# Tuning a nanobody against Homeodomain-only protein

The most distinctive residue of this site is an aspartate, sitting in a loop just ahead of a helix, with charged, polar and aromatic nanobody side chains gathered around it. The target is Homeodomain-only protein from Euechinoidea, and the sequence may be just one domain of it. All structures and outcomes here are predicted, and none has been measured.

Target: MSSSGTQETPASSSPSGVAITAQQEKVLEQEFKQEKNWDDITLELVVAECGLCEKDVEKWYSWRKNEWRRTEGLRIGSGSLTDM

Starting nanobody: QVQLQESGGGLVQAGGSLRLSCAASGRTSSIKYMGWFRQAPGKEREFVATISWSDGSTYYTDSVKGRFTISRDNAKNTVYLQMNSLKPDDTAVYYCAASAFGGSAEDFENLVSYWGQGTQVTVSS

Predicted structure:
């Protein structure tokens, strides 16, 4: 019997490994679209807004930024300069 | 806010050495890791090296191990990259980076909080 510690993987196809609601994901995506480079202050504000624990927000952010960098890498010349 | 200022880039012949510096200013108490990335023309920016601010542990990408050494001066909030045995393939813009997140070098690679403006390193053959 292989039951996870969550009721389900969110959207079951989400590779972030973090169980989040659609509303929580919207908050996370909105902040990520505004700023790719979070610091500890940004993390604290996002945690307060979306109600996930800090470790879950960090895990989502790490996954999301890695996916964003891979997309930039597939488009030679699109450049990571956008996060500078 | 943290500001990062690189220096020490330039033109050098293959086999030569160069030392980059990066000074951090502003809210520097938030920094957990500092390090370097580089980006050659037409390529992805890639991780080069990082150093933990707490215990001084260092991590390097494979292509620079044995040739590059990262070090820190905590009193000056400055990180250095000593680059020896330089090759034309090391030609790139080198970016200083700092992360407010700690735990591991993998965290640094994915969780950069602050970027410098970059310094050009050109290695001629």
């Amino acid at each position: 019997m292989s039951s996870s510690g969550t009721q389900e993987t969110p959207a079951s196809s989400s590779p972030s490994g973090v169980a989040i609601t659609a509303q929580q994901e919207k908050v996370l995506e909105q902040e990520f679209k505004q700023e790719k480079n979070w610091d500890d202050i940004t993390l604290e504000l996002v945690v307060a807004e979306c109600g996930l624990c800090e470790k879950d927000v960090e895990k989502w952010y790490s996954w999301r930024k890695n996916e964003w960098r891979r997309t930039e890498g597939l488009r030679i010349g699109s450049g990571s300069l956008t996060d500078m | 806010q943290v500001q990062l200022q690189e220096s020490g880039g330039g033109l050098v012949q293959a086999g030569g050495s160069l030392r980059l510096s990066c000074a951090a200013s502003g809210r520097t108490s938030s920094i957990k890791y500092m390090g370097w990335f580089r980006q050659a023309p037409g390529k992805e920016r890639e991780f080069v090296a990082t150093i933990s601010w707490s215990d001084g542990s260092t991590y390097y990408t494979d292509s620079v191990k044995g040739r590059f050494t990262i070090s820190r001066d905590n009193a000056k909030n400055t990180v250095y990259l000593q680059m020896n045995s330089l090759k034309p393939d090391d030609t790139a813009v080198y970016y200083c980076a700092a992360s407010a997140f700690g735990g591991s070098a993998e965290d640094f690679e994915n969780l950069v909080s602050y970027w410098g403006q970059g310094t050009q390193v050109t290695v001629s053959s």

Numbering is sequential along each chain and follows no antibody scheme, which makes that aspartate target Asp39. The nanobody reaches it with Arg27 from CDR1 and with Ala100, Phe101, Ser113 and Tyr114 from CDR3. Nanobody residues 109 to 112, also in CDR3, lie along the target helix carrying Tyr61, Ser62, Lys65 and Arg69. Each step is made on the best design so far and compared with it.

## Step 1: N110T and L111Q

N110T with L111Q is disfavored by the calculation. Asn110 only grazes the target helix, while Leu111 rests against target Tyr61 and Ser62. The variant has no reliable binding pose, so its contacts cannot explain the result, and the starting design stays.

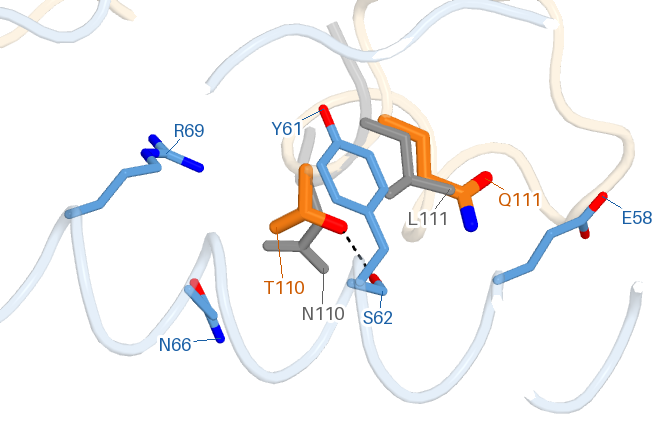
N110T and L111Q, with old side chains in gray, new ones in orange, and target Glu58, Tyr61, Ser62, Asn66 and Arg69 in blue. Throughout, dashed lines are the polar contacts of just the one model drawn; the description keeps to bonds found in a majority of the models.

## Step 2: R27N and Y114F

The predicted effect of R27N with Y114F is strongly negative. Arg27 forms salt bridges with target Asp39 and Asp40, and Tyr114 hydrogen-bonds to that same Asp39. Removing both the charge and the hydroxyl probably leaves this acidic patch short of partners, and the variant cannot be placed with confidence.

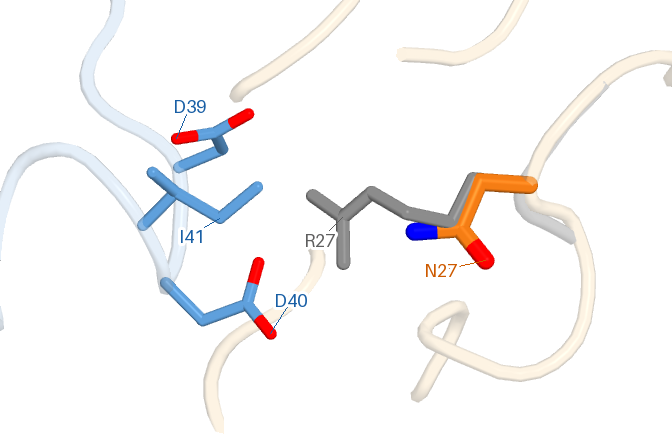
R27N overlaid on the earlier pose, beside target Asp39, Asp40 and Ile41.

## Step 3: L111G and Y114V

The calculation strongly disfavors L111G with Y114V. Glycine has no side chain to lay against target Tyr61, and valine cannot reproduce tyrosine's hydrogen bond to target Asp39. Either loss could explain why no dependable pose emerges.

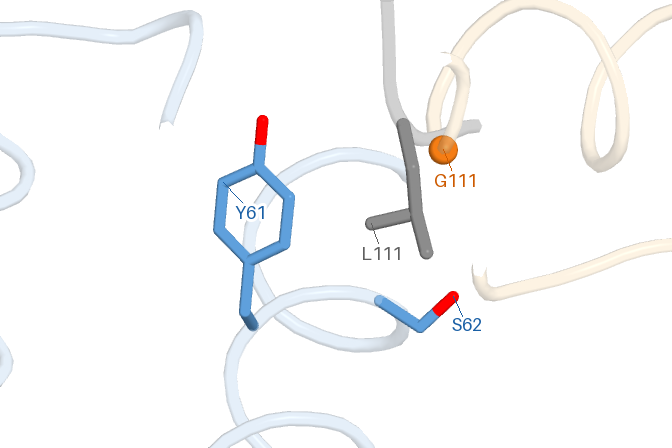
L111G next to target Tyr61 and Ser62.

## Step 4: N110D and Y114Q

N110D with Y114Q is heavily disfavored. Aspartate might seem to suit nearby target Lys65 and Arg69, but the model is too uncertain to show any pairing. Glutamine can hydrogen-bond, though it may lack the reach and flat surface that Tyr114 offers target Asp39.

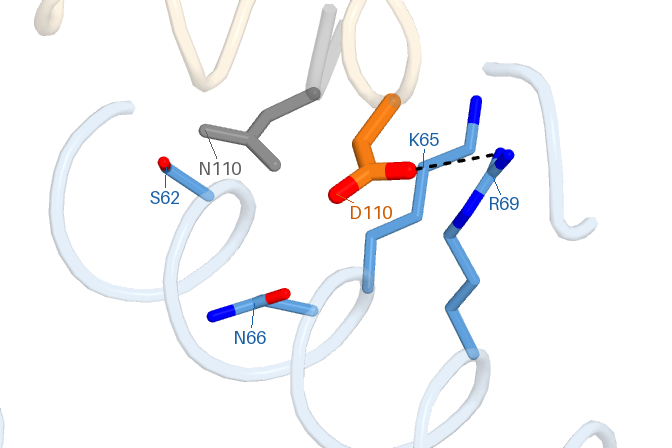
N110D among target Ser62, Lys65, Asn66 and Arg69.

## Step 5: A100P and L111G

For A100P with L111G, the predicted effect is negative. Ala100 fits against target Asp39 and Asp40. Proline restricts the backbone there, while glycine loosens it at 111 and removes the leucine's packing. CDR3 may change shape, though there is no trustworthy pose to check.

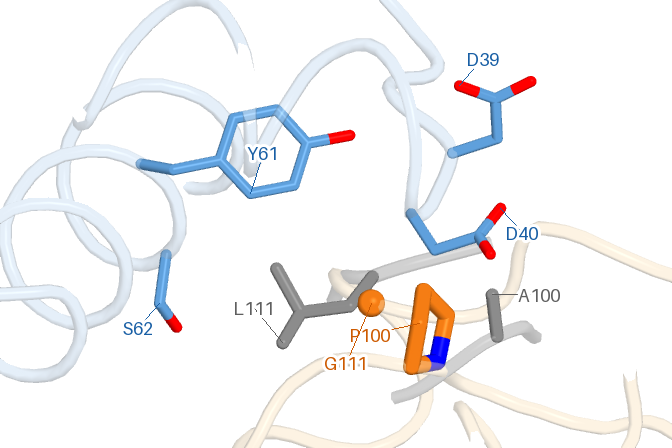
A100P and L111G with target Asp39, Asp40, Tyr61 and Ser62.

## Step 6: A100Q and F101Y

A100Q with F101Y has a large negative predicted effect. Phe101 nestles among target Trp38, Asp39, Leu43, Glu58 and Tyr61. A hydroxyl may be hard to bury in this partly hydrophobic pocket, or glutamine may crowd the target aspartates. The variant's placement is unresolved.

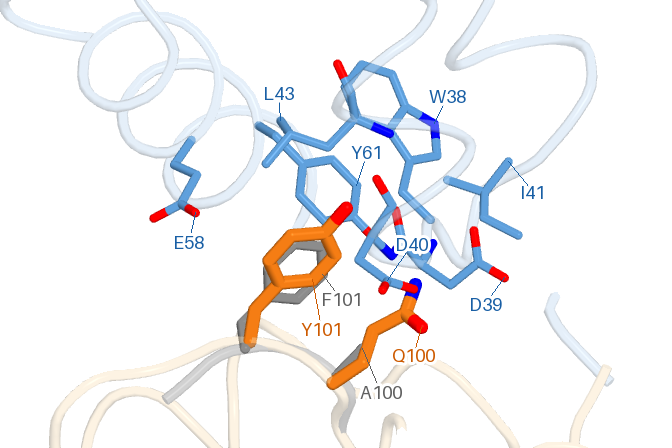
A100Q and F101Y overlaid on the earlier pose, near target Trp38, Asp39, Asp40, Leu43 and Tyr61.

## Step 7: A100T and S113T

A100T with S113T is strongly disfavored by the calculation. Ser113 hydrogen-bonds to the backbone of target Trp38 and, like Ala100, touches target Asp39. No convincing pose survives, which suggests that at least one position has little room for a branched side chain.

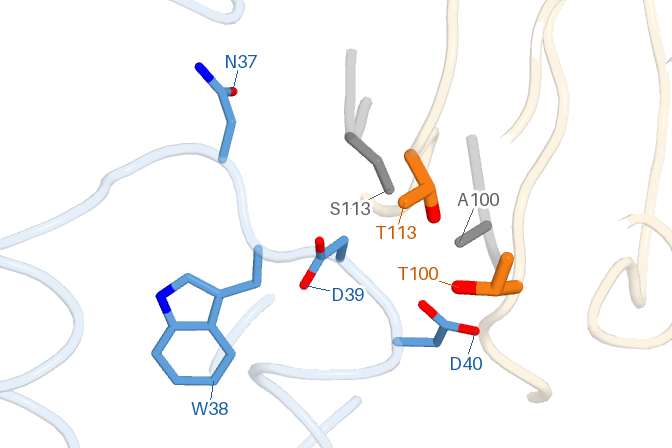
A100T and S113T beside target Asn37, Trp38, Asp39 and Asp40.

## Step 8: R27S and L111R

With R27S and L111R, the predicted effect is sharply negative. Serine cannot keep the salt bridges to target Asp39 and Asp40, and arginine puts a long, charged chain where leucine met target Tyr61. The pose is too doubtful to show any replacement contacts.

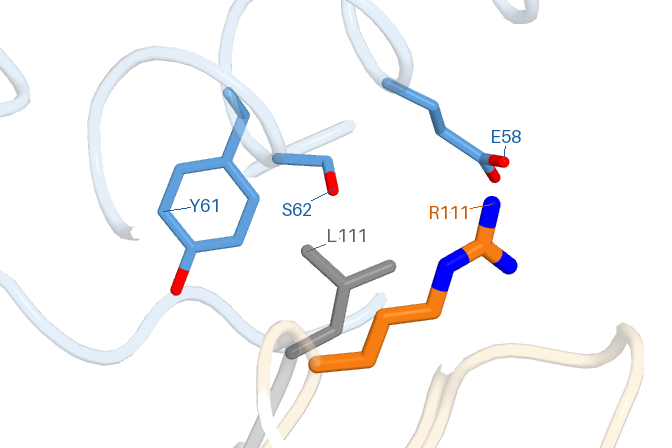
L111R overlaid on the earlier pose, near target Glu58, Tyr61 and Ser62.

## Step 9: N110T and S113Y

The calculation heavily disfavors N110T with S113Y. Tyrosine is probably too bulky for the place where serine meets the backbone of target Trp38. Without a reliable pose, however, its effect cannot be separated from that of threonine beside the target helix.

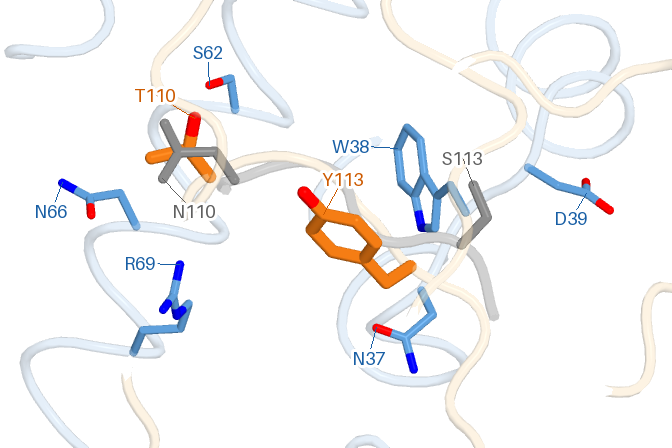
N110T and S113Y overlaid on the earlier pose, with target Trp38, Asp39, Ser62 and Asn66.

## Step 10: N110Y and S113N

N110Y with S113N is also strongly disfavored. A large ring replaces a light contact with the target helix, and asparagine may not match serine's hydrogen-bond geometry at target Trp38. The prediction settles on no clear arrangement.

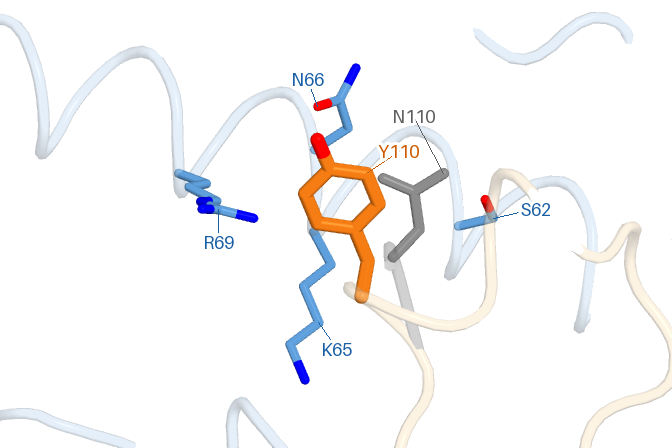
N110Y facing target Ser62, Lys65, Asn66 and Arg69.

## Step 11: A100S and F101Y

A large negative effect is predicted for A100S with F101Y. As in step 6, tyrosine replaces the ring beside target Leu43 and Tyr61, and the pose becomes uncertain. The repeat casts suspicion on the tyrosine hydroxyl, although F101Y is not tested alone.

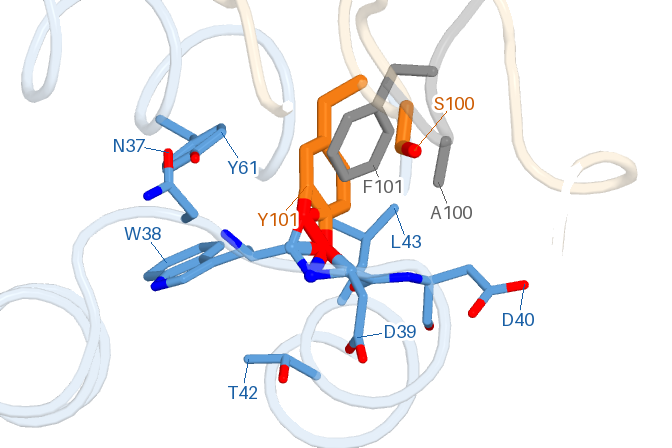
A100S and F101Y near target Trp38, Asp39, Asp40, Leu43 and Tyr61.

## Step 12: L111D and V112D

L111D with V112D is disfavored by a wide margin. Val112 bonds to target Lys65 through its backbone, an interaction that needs no acidic side chain. Adjacent carboxylates may repel each other and be costly to bury near target Tyr61. No credible pose is found.

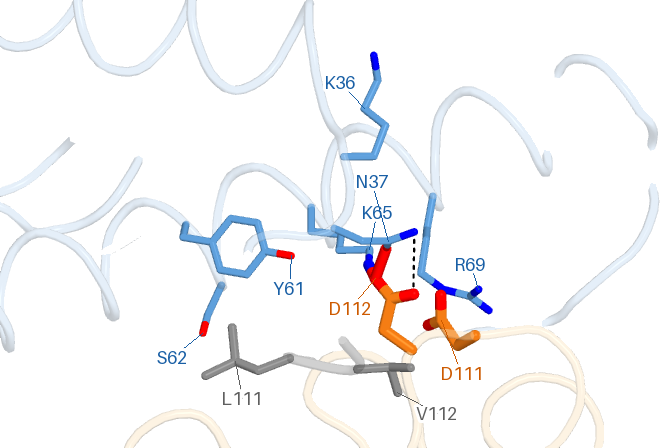
L111D and V112D with target Tyr61, Ser62, Lys65 and Arg69.

## Step 13: N110E and V112Y

The predicted effect of N110E with V112Y is strongly negative. Once more, a variant adding an acid near target Lys65 and Arg69 cannot be placed reliably. The bulky tyrosine could equally be responsible, by disturbing the backbone hydrogen bond at 112.

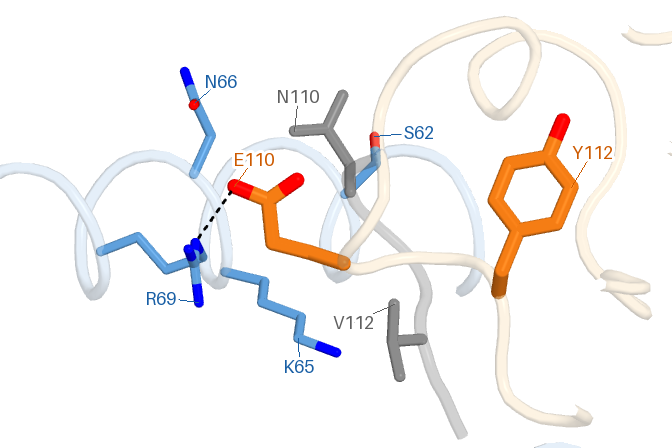
N110E and V112Y along target Ser62, Lys65, Asn66 and Arg69.

## Step 14: E109Q and Y114M

The calculation strongly disfavors E109Q with Y114M. Glutamine could in principle keep Glu109's backbone hydrogen bond to target Arg69, but it loses the complementary charge. Methionine has no hydroxyl for target Asp39. The new contacts remain undetermined.

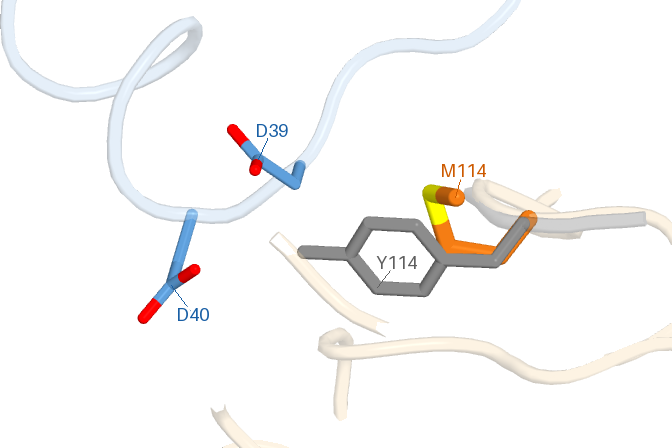
Y114M overlaid on the earlier pose, beside target Asp39 and Asp40.

## Step 15: A100S and S113N

A100S with S113N has a negative predicted effect. Both mutations enlarge side chains that touch target Asp39, and asparagine may upset the bond to target Trp38. The pose is uncertain, and the starting nanobody remains the best design so far.

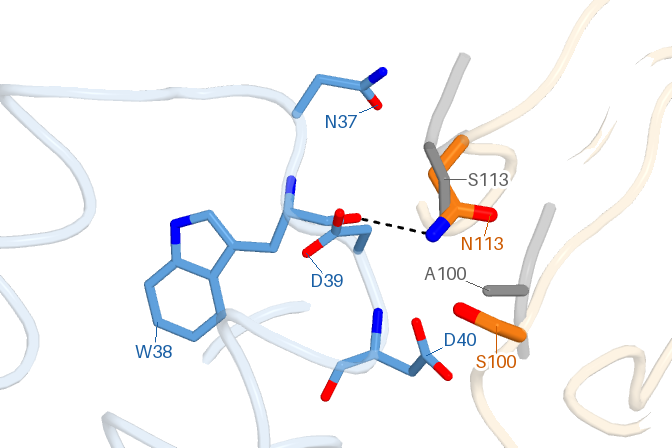
A100S and S113N around target Asn37, Trp38, Asp39 and Asp40.

## Step 16: A100S and L111Q

A100S with L111Q is favored by the calculation, and both are carried forward. Ser100 keeps alanine's contacts with target Asp39 and Asp40, while Gln111 exchanges leucine's packing for a hydrogen bond to target Ser62. Nanobody Glu109 also settles against target Arg69. In the framework, Arg45 loses its salt bridge to target Asp83, and Tyr95 and Trp115 leave target Met84.

Pairing an amide with a serine hydroxyl plausibly helps, but neither mutation can take sole credit. Each has appeared in a disfavored pair, so the accompanying mutation evidently matters.

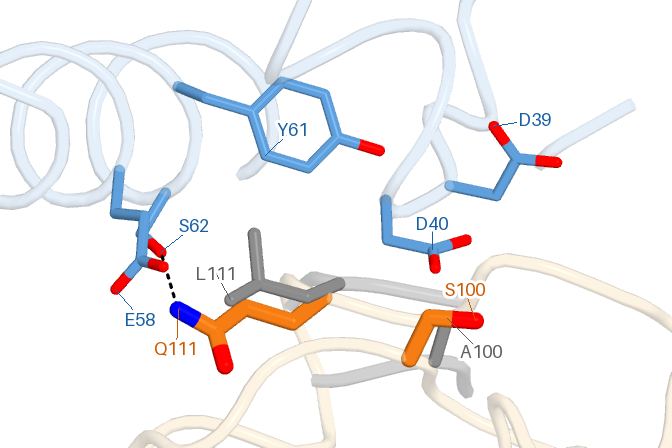
A100S and L111Q with target Asp39, Asp40, Glu58, Tyr61 and Ser62.

## Step 17: F101I and G103A

The predicted effect of F101I with G103A is positive, and both join the best design so far. Ile101 keeps contact with target Asp39, Leu43 and Tyr61, gives up Trp38 and Glu58, and adds Asp40. Nanobody Ser100 stops touching target Asp39 and now hydrogen-bonds to both the side chain and backbone of target Asp40.

The smaller hydrophobic residue may let its neighbor seat better. Position 103 has no steady target contact before or after, so any contribution from alanine is probably indirect, perhaps through stiffening the loop.

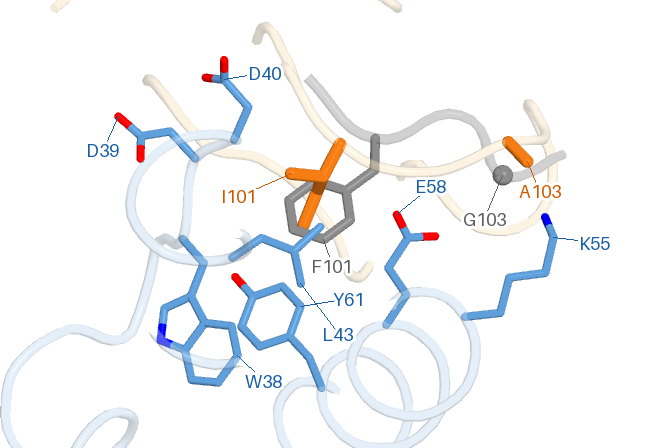
F101I and G103A with target Trp38, Asp39, Asp40, Leu43, Glu58 and Tyr61.

## Step 18: N110Q and S113K

N110Q with S113K is strongly disfavored, and neither is kept. Asn110 by now lies against target Ser62, Lys65 and Asn66, where a longer amide may fit poorly. Lysine could complement target Asp39, but is probably too long to mimic serine's bond to target Trp38. No reliable pose results.

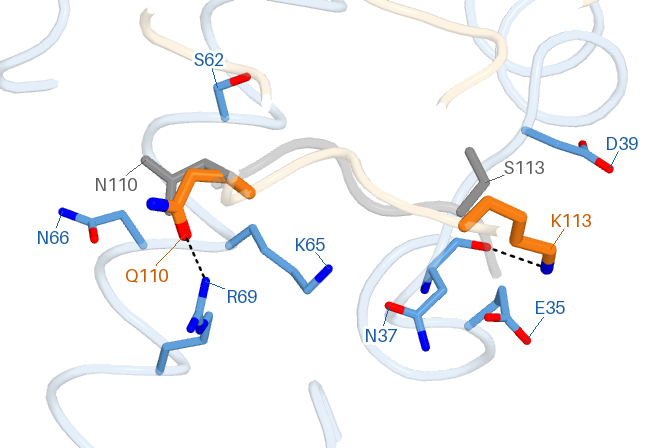
N110Q and S113K near target Asn37, Asp39, Ser62, Lys65 and Asn66.

## Step 19: I101L and S113G

The calculation disfavors I101L with S113G. Leucine keeps isoleucine's contacts and adds target Trp38. Glycine only brushes target Asn37 and Trp38, losing serine's hydrogen bond and its contact with target Asp39. Hydrogen bonds appear from the Val112 backbone to target Lys65 and from Trp115 to target Asn37, but apparently do not compensate. The missing serine is a plausible cause, though it is not isolated.

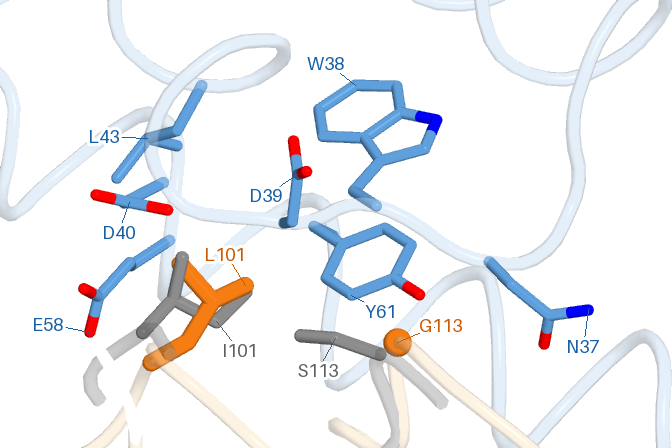
I101L and S113G among target Asn37, Trp38, Asp39, Leu43 and Tyr61.

## The design with A100S, F101I, G103A and L111Q

The overall best design comes from step 17: QVQLQESGGGLVQAGGSLRLSCAASGRTSSIKYMGWFRQAPGKEREFVATISWSDGSTYYTDSVKGRFTISRDNAKNTVYLQMNSLKPDDTAVYYCAASSIGASAEDFENQVSYWGQGTQVTVSS

The calculation strongly favors it over the start, although confidence in its interface is only moderate.

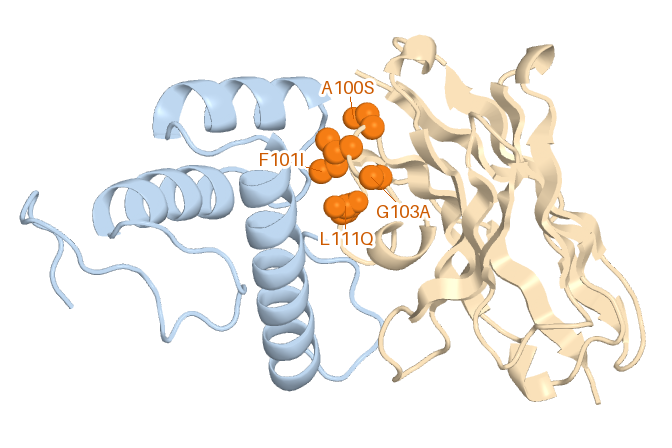
The whole final complex, with the target in pale blue, the nanobody in pale orange and the mutated side chains as orange spheres.

## What this target wants

Around target Trp38, Asp39 and Asp40, the predictions favor well-placed hydrogen-bond donors and a positive charge. That means arginine at nanobody position 27 and serine at 100 for target Asp40, tyrosine at 114 for target Asp39, and serine at 113 for the backbone of target Trp38. Position 101 suits a hydrophobic side chain against target Leu43 and Tyr61, with isoleucine favored in combination with Ala103.

Along the target helix, the favored surface is polar. Asn110 lies against it, Gln111 hydrogen-bonds to target Ser62, and Glu109 forms a salt bridge with target Arg69. The framework adds packing, with Glu44 on target Gly73 and with Arg45 and Trp115 on target Met84.

The predictions argue against tyrosine at 101, acids at 110 to 112, and replacing Arg27, Asn110, Ser113 or Tyr114. Every mutation is tested as part of a pair, so these preferences are best supported where they recur with different partners, as at 110, 113 and 114.